Mutating an antibody Fv against a PepSY-like protein

The target is a PepSY-like domain-containing protein from Muribaculaceae.

Target sequence: MMTIATTLASVLLSISTLFSFDRERIIEFDQLPQVSQEFIQANFPSHEISYIIEENELTHTTYDVKFTNGDNIEFRGNGEWKEIDCEYNNIPDSAVPSQLLDYVKAKHPKNMIEKLSREYNRYEVELNNGLEIVFNSNFEVLRYDD

Starting Fv sequence: VH: QVQLVQSGAEVKKPGSSVKVSCKASGGTSYGFTVSWVRQAPGQGLEWMGWIMSVYDQTNYAQKFQGRVIITADESSNTAYMELNSLKSEDTAVYYCAKLTYYSPRDPGSNNGFALDIWGQGTMVTVSS VL: DIVLTQTPLSLPVSLGDQASISCRSSQSVYNSLFKNNFHWYLQKPGQSPKLLIYKVSNRASGVPDRFSGSGSGTDFTLKISRVEAEDLGVYFCSQVQAKLRITFGAGTKLELK

Co-folded model of the target and the binder:
């Protein structure tokens, strides 16, 4: 005969799973911030989206857009991109701030940009040869990393 | 509800430049893409280009490449269109317009973009 | 860029008539992400253009059900079942293509005979 304790434990486990931290969920393209949708259509018009994950943290929201070709864009909650990762396909020129693009074309003309990120008033550019270049918010080179 | 208010009419001489402003007010959209569209008297609509203010990224129609400069001041929610080397055929009403996004969350909306919100237009007359 | 060709350019009508306006694109306006991002605008004299039909067949807010849009790919049609005086003006088709580039048809003037 089932005990009240066994039934209560089953209910508590069910309640606990319902309150699991669902900080990530799959969303549709039209649930992205409008500026993110425009960025994708302007710069990645031929890419197909595999899925989009909305991540809700205590202080902010982020969006992770995964394309079927493996490229990825992470957006901040306000719709600005945080990271563009096109490891095998290179980032379209139109998606790169012109000052960064011009520097790379001038100083590394045989290489292409695979990854671009910005955080804390800095830009990080990763080239297809593995070289990383760090810029400040004024697009001045701070250092090279390998 | 977003509203677009443009600067007043201008009369210009050939060879000069004009800069038209478009101030956005109201609404809940963070950052916005503004298109500029012109219409010569008795003529159709011509798309000139857009600016994505959040990214300071522009795209211009081929006809205006090299003569048009579209800028934005995000702090004042104002976009600008500057047309250089004016000719008499540049006499037109210049509109700013905002792309409106259509979402499944909004009943009756579908995915896509349309120019739904238009400014009142700015008449620019180029005459000697 | 995609060229939109409207026919007719002028459409004289009597009030109560049916009206039909055609727009043909130089290439498919279909986009896998947004499907047919094709629209109709009405511009009344002295006014800014107003969105009438968005995404082929969806009426904008406040647009009466006598307006209908249809089509796909390269051929699109706007119909007015019973023309009223407030419907007079110039109708433009438009599309938004890759890289958010926009084009318009030349316009169709709906006017009284």
């Amino acid at each position: 005969m089932m005990t009240i304790a066994t039934t209560l434990a089953s209910v508590l486990l069910s309640i606990s799973t319902l309150f699991s931290f669902d900080r990530e969920r799959i969303i549709e393209f039209d649930q992205l911030p409008q500026v993110s949708q425009e960025f994708i259509q302007a710069n990645f018009p031929s890419h197909e989206i595999s899925y989009i994950i909305e991540e809700n943290e205590l202080t902010h929201t982020t969006y992770d857009v995964k394309f079927t070709n493996g490229d990825n864009i992470e957006f901040r909650g306000n719709g600005e991109w945080k990271e563009i990762d096109c490891e095998y396909n290179n980032i379209p020129d139109s998606a790169v701030p012109s000052q960064l693009l011009d520097y790379v074309k001038a100083k590394h003309p045989k290489n292409m940009i695979e990854k671009l990120s910005r955080e804390y008033n800095r830009y990080e550019v990763e080239l297809n040869n593995g070289l990383e270049i760090v810029f400040n918010s004024n697009f001045e080179v701070l250092r090279y990393d390998d | 509800q977003v509203q677009l208010v443009q600067s007043g009419a201008e009369v210009k001489k050939p060879g000069s430049s004009v800069k038209v402003s478009c101030k956005a007010s109201g609404g809940t959209s963070y950052g916005f893409t503004v298109s500029w569209v012109r219409q010569a008297p008795g003529q159709g609509l011509e798309w000139m280009g857009w600016i994505m203010s959040v990214y300071d990224q522009t795209n211009y129609a081929q006809k205006f490449q090299g003569r048009v400069i579209i800028t934005a001041d995000e702090s004042s929610n104002t976009a600008y269109m500057e047309l250089n080397s004016l000719k008499s055929e540049d006499t037109a009403v210049y509109y700013c317009a905002k792309l409106t996004y259509y979402s499944p969350r909004d009943p009756g909306s579908n995915n896509g973009f349309a120019l739904d919100i238009w400014g009142q237009g700015t008449m620019v007359t180029v005459s000697s | 860029d995609i060229v939109l060709t409207q026919t007719p350019l002028s459409l004289p009508v009597s009030l109560g008539d049916q009206a039909s306006i055609s727009c043909r694109s130089s290439q498919s306006v279909y986009n896998s992400l947004f499907k047919n991002n094709f629209h109709w605008y009405l511009q009344k004299p002295g006014q800014s253009p107003k969105l009438l039909i968005y995404k082929v067949s969806n009426r904008a807010s406040g647009v009466p059900d006598r307006f209908s849009g249809s089509g796909s790919g390269t051929d699109f049609t706007l119909k007015i079942s019973r023309v009223e005086a407030e419907d007079l003006g110039v109708y433009f088709c438009s599309q938004v293509q890759a890289k958010l580039r926009i084009t318009f048809g030349a316009g169709t003037k709906l006017e009284l005979k």

All structures and changes in binding described here are predictions, not measurements.

In trial 1, predicted binding to the target, given F to P at position H:32 and Y to R at position H:102, stays about level. (H: and L: mark the binder's heavy and light chains, each numbered sequentially; target residues have no prefix.) Neither original residue has a steady target contact. H:P32, in CDR-H1, now rests against V35, and H:R102, in CDR-H3, makes a backbone hydrogen bond to Q34. Elsewhere, H:Y55 moves its hydrogen bond from the backbone of G79 to that of W81 and leaves E80, H:Y30 leaves N78, and H:F113 reaches Q41. The gains and losses appear to cancel, and the starting design remains the current lead.

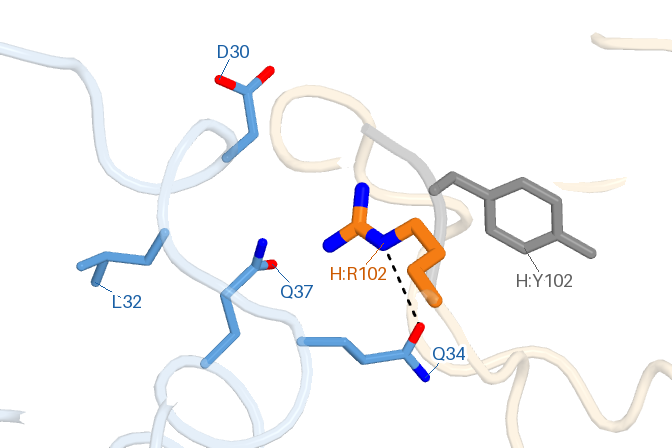
Y to R at position H:102 near D30, L32, Q34 and Q37, with the old binder laid onto the new pose, the old side chain gray, the new one orange and target residues blue. Throughout, dashed lines are the polar contacts of just the one model drawn; the text counts only contacts that most of the models share.

Trial 2 assesses the variant with F to E at position H:32 and M to N at position H:52, and its predicted binding is far weaker than that of the current lead. H:M52, in CDR-H2, lies against E38 and F39, whereas H:F32 has no steady partner. The variant cannot be placed reliably on the target, so its contacts are unknown. A short, polar asparagine may cover F39 poorly, and a new glutamate may be unwelcome near E38, but the two effects cannot be separated.

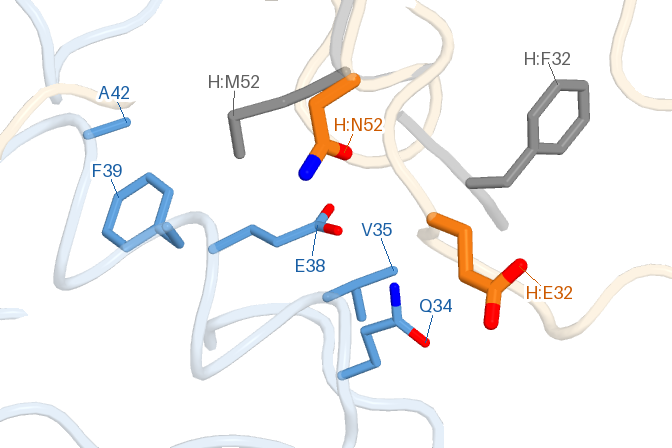
M to N at position H:52 and F to E at position H:32, laid onto the earlier pose near V35, E38, F39 and A42.

In trial 3, S to R at position H:103 with F to T at position H:113 is predicted to render the binder far less potent at binding the target. Within CDR-H3, H:S103 only grazes D30, while H:F113 lies against Q37 and E38. No dependable pose emerges for the variant. Arginine might crowd the loop, or the branched threonine might fit its site poorly.

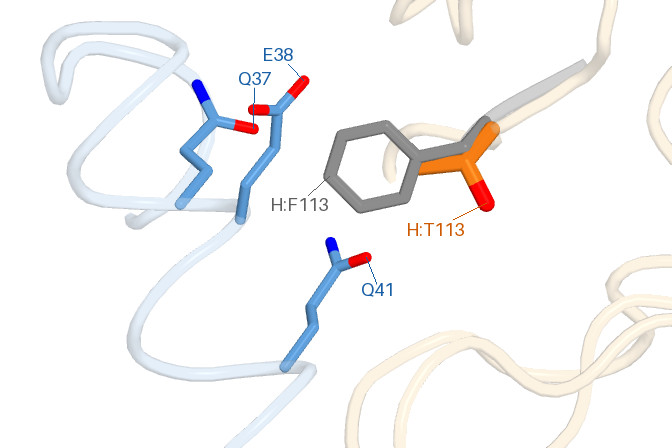
F to T at position H:113, with Q37, E38 and Q41.

In trial 4, modelled binding, given P to I at position H:104 and L to A at position L:100, drops sharply. In the current lead, H:P104 touches D30, and L:L100, in CDR-L3, rests on the helical residues E38 and Q41. The variant's placement is uncertain. Removing proline may loosen CDR-H3, and alanine probably cannot fill the space leucine occupies; either could account for the drop.

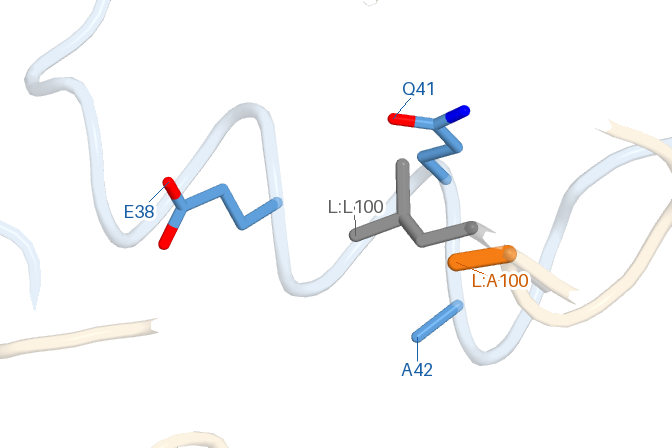
L to A at position L:100, with E38, Q41 and A42.

Trial 5 examines Y to L at position H:30 with Y to F at position H:55, and computed binding is far weaker than that of the current lead. H:Y30, in CDR-H1, touches N78 and hydrogen bonds to E80. H:Y55, in CDR-H2, sits against F39, E80 and W81 and hydrogen bonds to the backbone of G79. Both mutations remove a hydroxyl that engages the same target loop, but without a trustworthy pose this trial alone cannot say which loss matters.

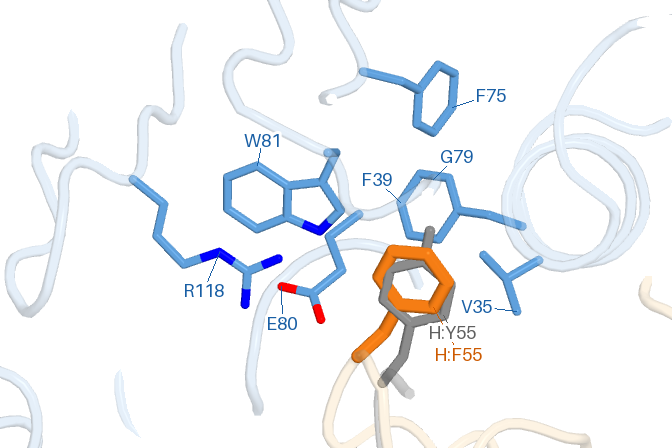
Y to F at position H:55, with V35, F39, G79, E80 and W81.

In trial 6, Y to F at position H:55 alone leaves the binder neither more nor less potent in predicted binding. Phenylalanine gives up the bond to G79 but keeps F39, E80 and W81 and adds V35, while H:Y101 loses its bond to the backbone of D30. The ring therefore seems to matter more than the hydroxyl. This points to the H:30 mutation, alone or in combination, as the problem in trial 5. The current lead is unchanged.

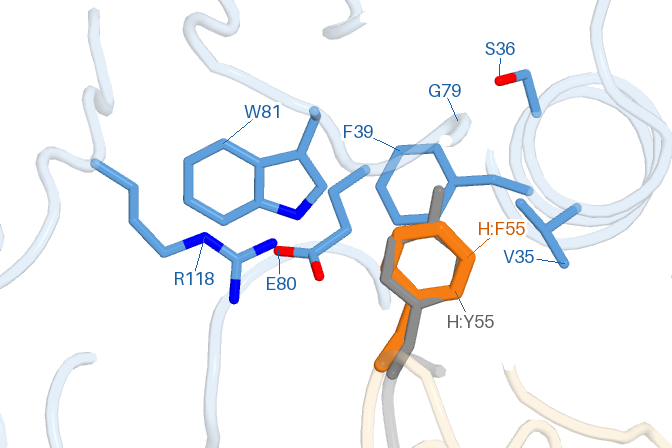
Y to F at position H:55, with V35, S36, F39, E80 and W81.

In trial 7, expected binding, given Q to T at position H:57 and Y to K at position H:101, falls steeply. H:Q57, in CDR-H2, hydrogen bonds to N43 and the backbone of S94. H:Y101, in CDR-H3, lies across D30, Q34 and Q37, bonding to Q37 and the backbone of D30. The variant has no reliable pose. Threonine may be too short to span the glutamine's partners, and lysine lacks a flat ring to lay against a helix.

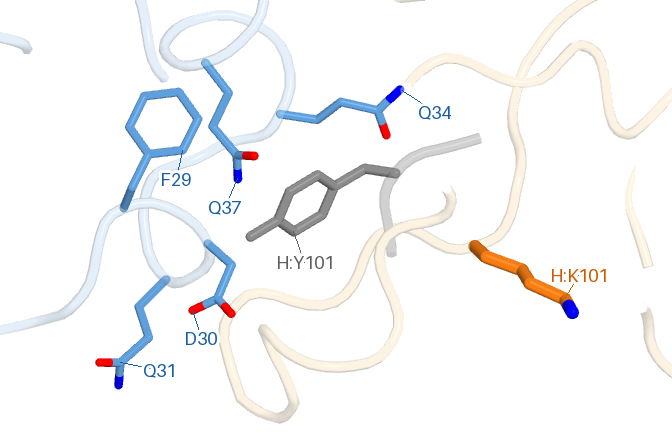
Y to K at position H:101, laid onto the earlier pose near D30, Q34 and Q37.

Trial 8 tests Y to D at position H:101, and predicted binding is far weaker than that of the current lead. The new contacts are again unresolved, but here a single mutation is responsible. Aspartate removes the broad ring and brings negative charge near D30 and E38, so lost packing and repulsion are both plausible causes.

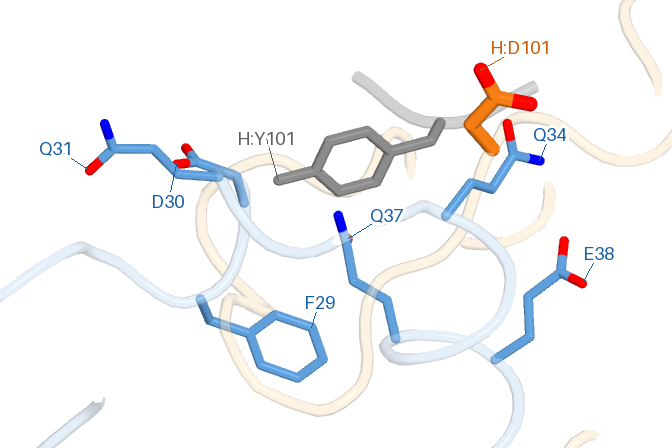
Y to D at position H:101, laid onto the earlier pose near D30, Q34, Q37 and E38.

In trial 9, S to L at position H:29 with Y to W at position H:30 is computed to make the Fv a far less potent binder. H:S29 has no steady contact, and the variant cannot be positioned with confidence. Tryptophan is bulkier than tyrosine and lacks the hydroxyl that can bond to E80. Together with trial 5, this suggests that the site beside N78 and E80 prefers tyrosine, although neither trial changes H:30 alone.

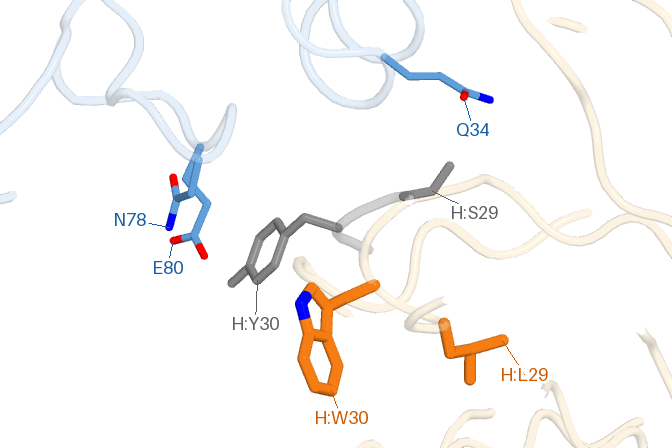
Y to W at position H:30 and S to L at position H:29, laid onto the earlier pose near Q34, N78 and E80.

In trial 10, predicted binding, given M to R at position H:52 and Y to D at position H:55, drops a long way. Both original residues touch F39, and H:Y55 also meets W81. There is no dependable pose to inspect, but placing charged groups against this aromatic patch would probably cost them their surrounding water for little return.

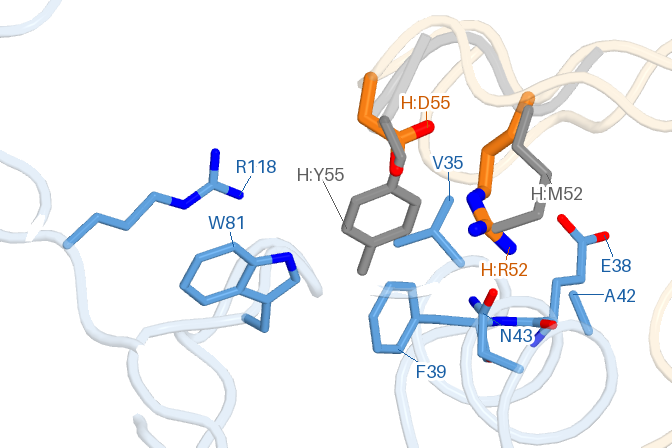
Y to D at position H:55 and M to R at position H:52, laid onto the earlier pose near E38, F39 and W81.

Trial 11 assesses F to N at position H:113 with I to V at position L:102, and modelled binding is stronger than that of the current lead. H:N113 trades the ring's packing against Q37 and E38 for a hydrogen bond to Q41, while L:102, in CDR-L3, has no steady contact before or after. The pose shifts, and H:Y101 loses its hold on D30 and its bond to Q37. An amide plausibly suits this polar helix face, though the valine may help indirectly. Both mutations are carried forward in the current lead.

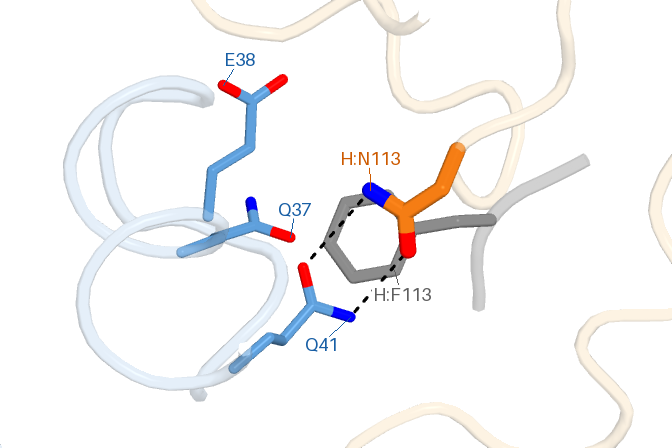
F to N at position H:113, with Q37, E38 and Q41.

In trial 12, A to P at position L:98 is predicted to render the binder about as potent as before. Either residue at this CDR-L3 position rests against P45, suggesting that a compact nonpolar side chain is enough. H:Y102 gains a hydrogen bond to Q37 without evident benefit, and the mutation is not kept.

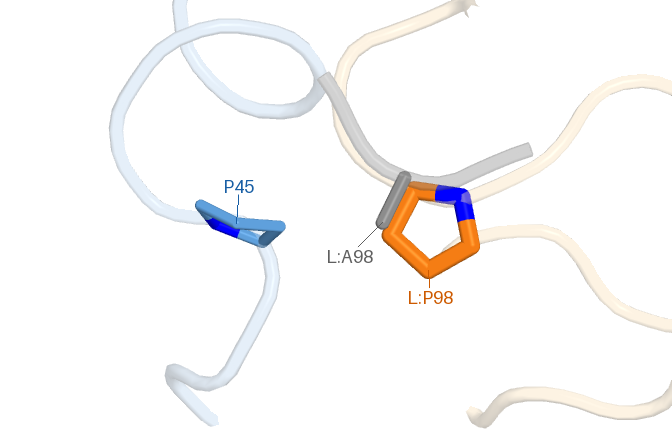
A to P at position L:98, with P45.

In trial 13, computed binding, given Q to N at position H:57, drops. Asparagine keeps the hydrogen bond to the backbone of S94 but loses the one to N43. It carries the same amide on a chain one carbon shorter, so glutamine's reach seems necessary to bridge both partners. The current lead retains H:Q57.

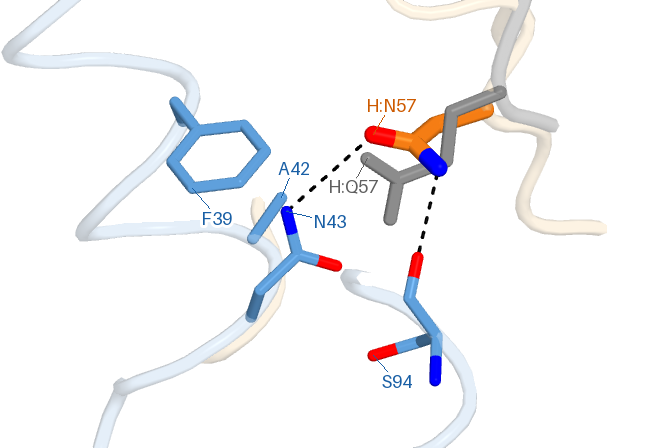
Q to N at position H:57, with F39, A42, N43 and S94.

Trial 14 examines S to R at position H:109, and predicted binding is on par with that of the current lead. In that design, H:S109 of CDR-H3 makes a backbone hydrogen bond to Q34; arginine makes no steady contact. H:L99 now touches Q34 and H:Y102 bonds to Q37, which may offset the loss. The mutation is set aside.

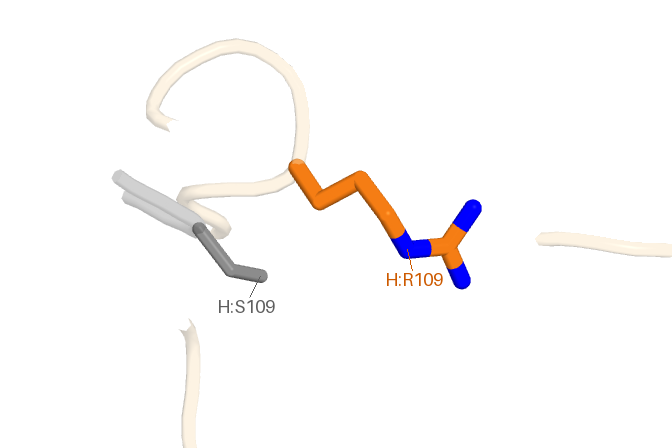
S to R at position H:109, with the old binder laid onto the new pose and no target residue close enough to draw.

In trial 15, S to G at position H:109 is predicted to render the binder more potent at binding the target. Glycine also gives up the bond to Q34 and has no steady contact of its own. However, the pose shifts: H:S103 now rests against D30 and hydrogen bonds to it, and H:R105 forms a salt bridge with D30, while L:L33 leaves I49. Glycine allows backbone angles that other residues resist, which may let the loop settle around that aspartate. This variant becomes the current lead.

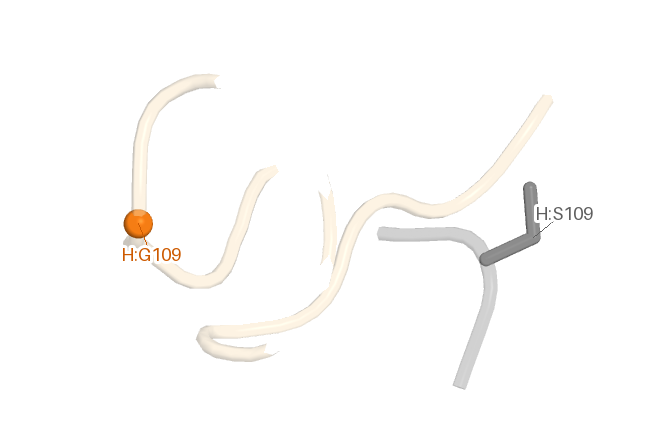
S to G at position H:109, with the old binder laid onto the new pose and no target residue close enough to draw.

In trial 16, expected binding, given Y to H at position H:55 and Y to L at position H:101, drops sharply. In the current lead, H:Y55 bonds to the backbones of V35 and G79 and touches V35, F39, E80 and W81. Histidine loses the G79 bond and the packing against V35. H:Y101 by now lies against Q34 and E38 and hydrogen bonds to E38, whereas leucine keeps only Q34. Meanwhile, A42 loses H:M52 and gains L:L100. Both smaller side chains seem to fill their sites less well, though their shares of the loss are unknown. Neither is kept.

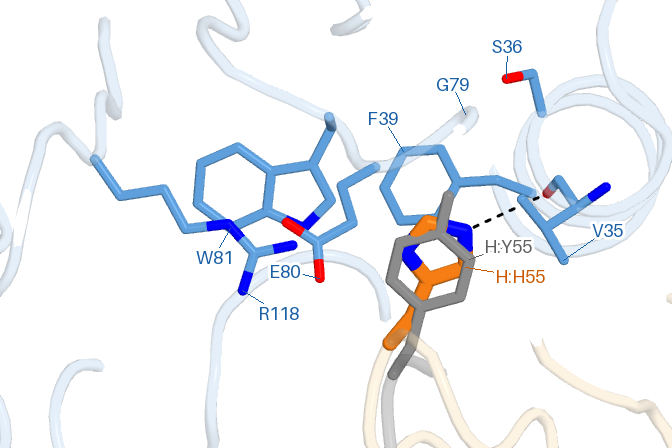
Y to H at position H:55, with V35, F39, G79, E80 and W81.

Trial 17 tests Y to F at position H:55 with N to S at position H:110, and predicted binding is stronger than that of the current lead. H:F55 keeps the packing against V35, F39, E80 and W81 without the tyrosine's hydrogen bonds. H:110, in CDR-H3, has no steady contact in either form. L:K99 gains contact with P45, and H:S103 loses its bond to D30. These contacts do not clearly explain the gain. Since phenylalanine alone is neutral in trial 6, the serine or the intervening mutations may contribute. Both mutations are kept.

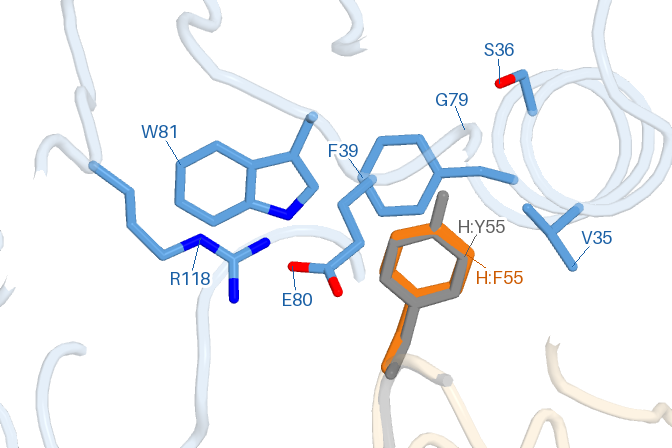
Y to F at position H:55, with V35, F39, G79, E80 and W81.

The trial 17 variant is the best design overall, with a confidently modelled interface and far stronger predicted binding than the start. It carries Y to F at position H:55, S to G at position H:109, N to S at position H:110, F to N at position H:113 and I to V at position L:102.

Final Fv sequence: VH: QVQLVQSGAEVKKPGSSVKVSCKASGGTSYGFTVSWVRQAPGQGLEWMGWIMSVFDQTNYAQKFQGRVIITADESSNTAYMELNSLKSEDTAVYYCAKLTYYSPRDPGGSNGNALDIWGQGTMVTVSS VL: DIVLTQTPLSLPVSLGDQASISCRSSQSVYNSLFKNNFHWYLQKPGQSPKLLIYKVSNRASGVPDRFSGSGSGTDFTLKISRVEAEDLGVYFCSQVQAKLRVTFGAGTKLELK

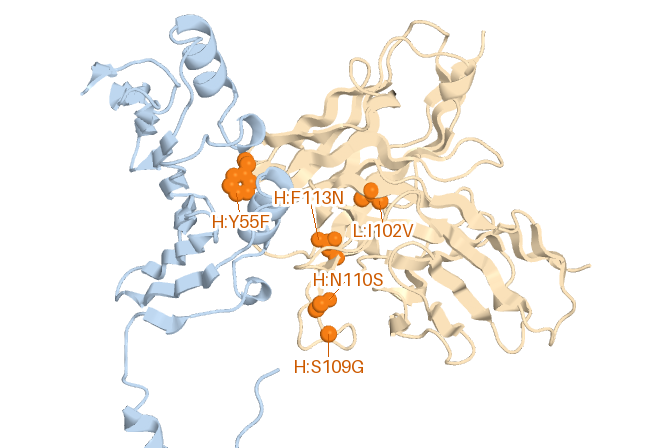
The whole final complex, with the target pale blue, the binder pale orange and side chains that differ from the start as orange spheres.

The predictions favor a binder that covers the target's nonpolar patch with matching side chains: phenylalanine or tyrosine at H:55 against V35, F39 and W81, and methionine at H:52 against E38, F39 and A42. Around that patch they favor hydrogen bonding groups with enough reach, namely H:Y101 for E38, H:Q57 for N43 and S94 and, on the evidence of paired mutations, H:Y30 for E80 and H:N113 for Q41. In CDR-H3, glycine at H:109 appears to help H:S103 and H:R105 join H:P104 at D30. The light chain supplies nonpolar packing, with L:L100 on E38 and Q41, alanine or proline at L:98 on P45, and the untested L:L33 and L:F34 on F29.

The predictions argue most directly against aspartate at H:101 and a shorter amide at H:57. Paired mutations also caution against charges at H:52 and H:55, histidine at H:55, lysine or leucine at H:101, and replacing H:Y30, H:P104 or L:L100, though no single mutation can be blamed in those cases.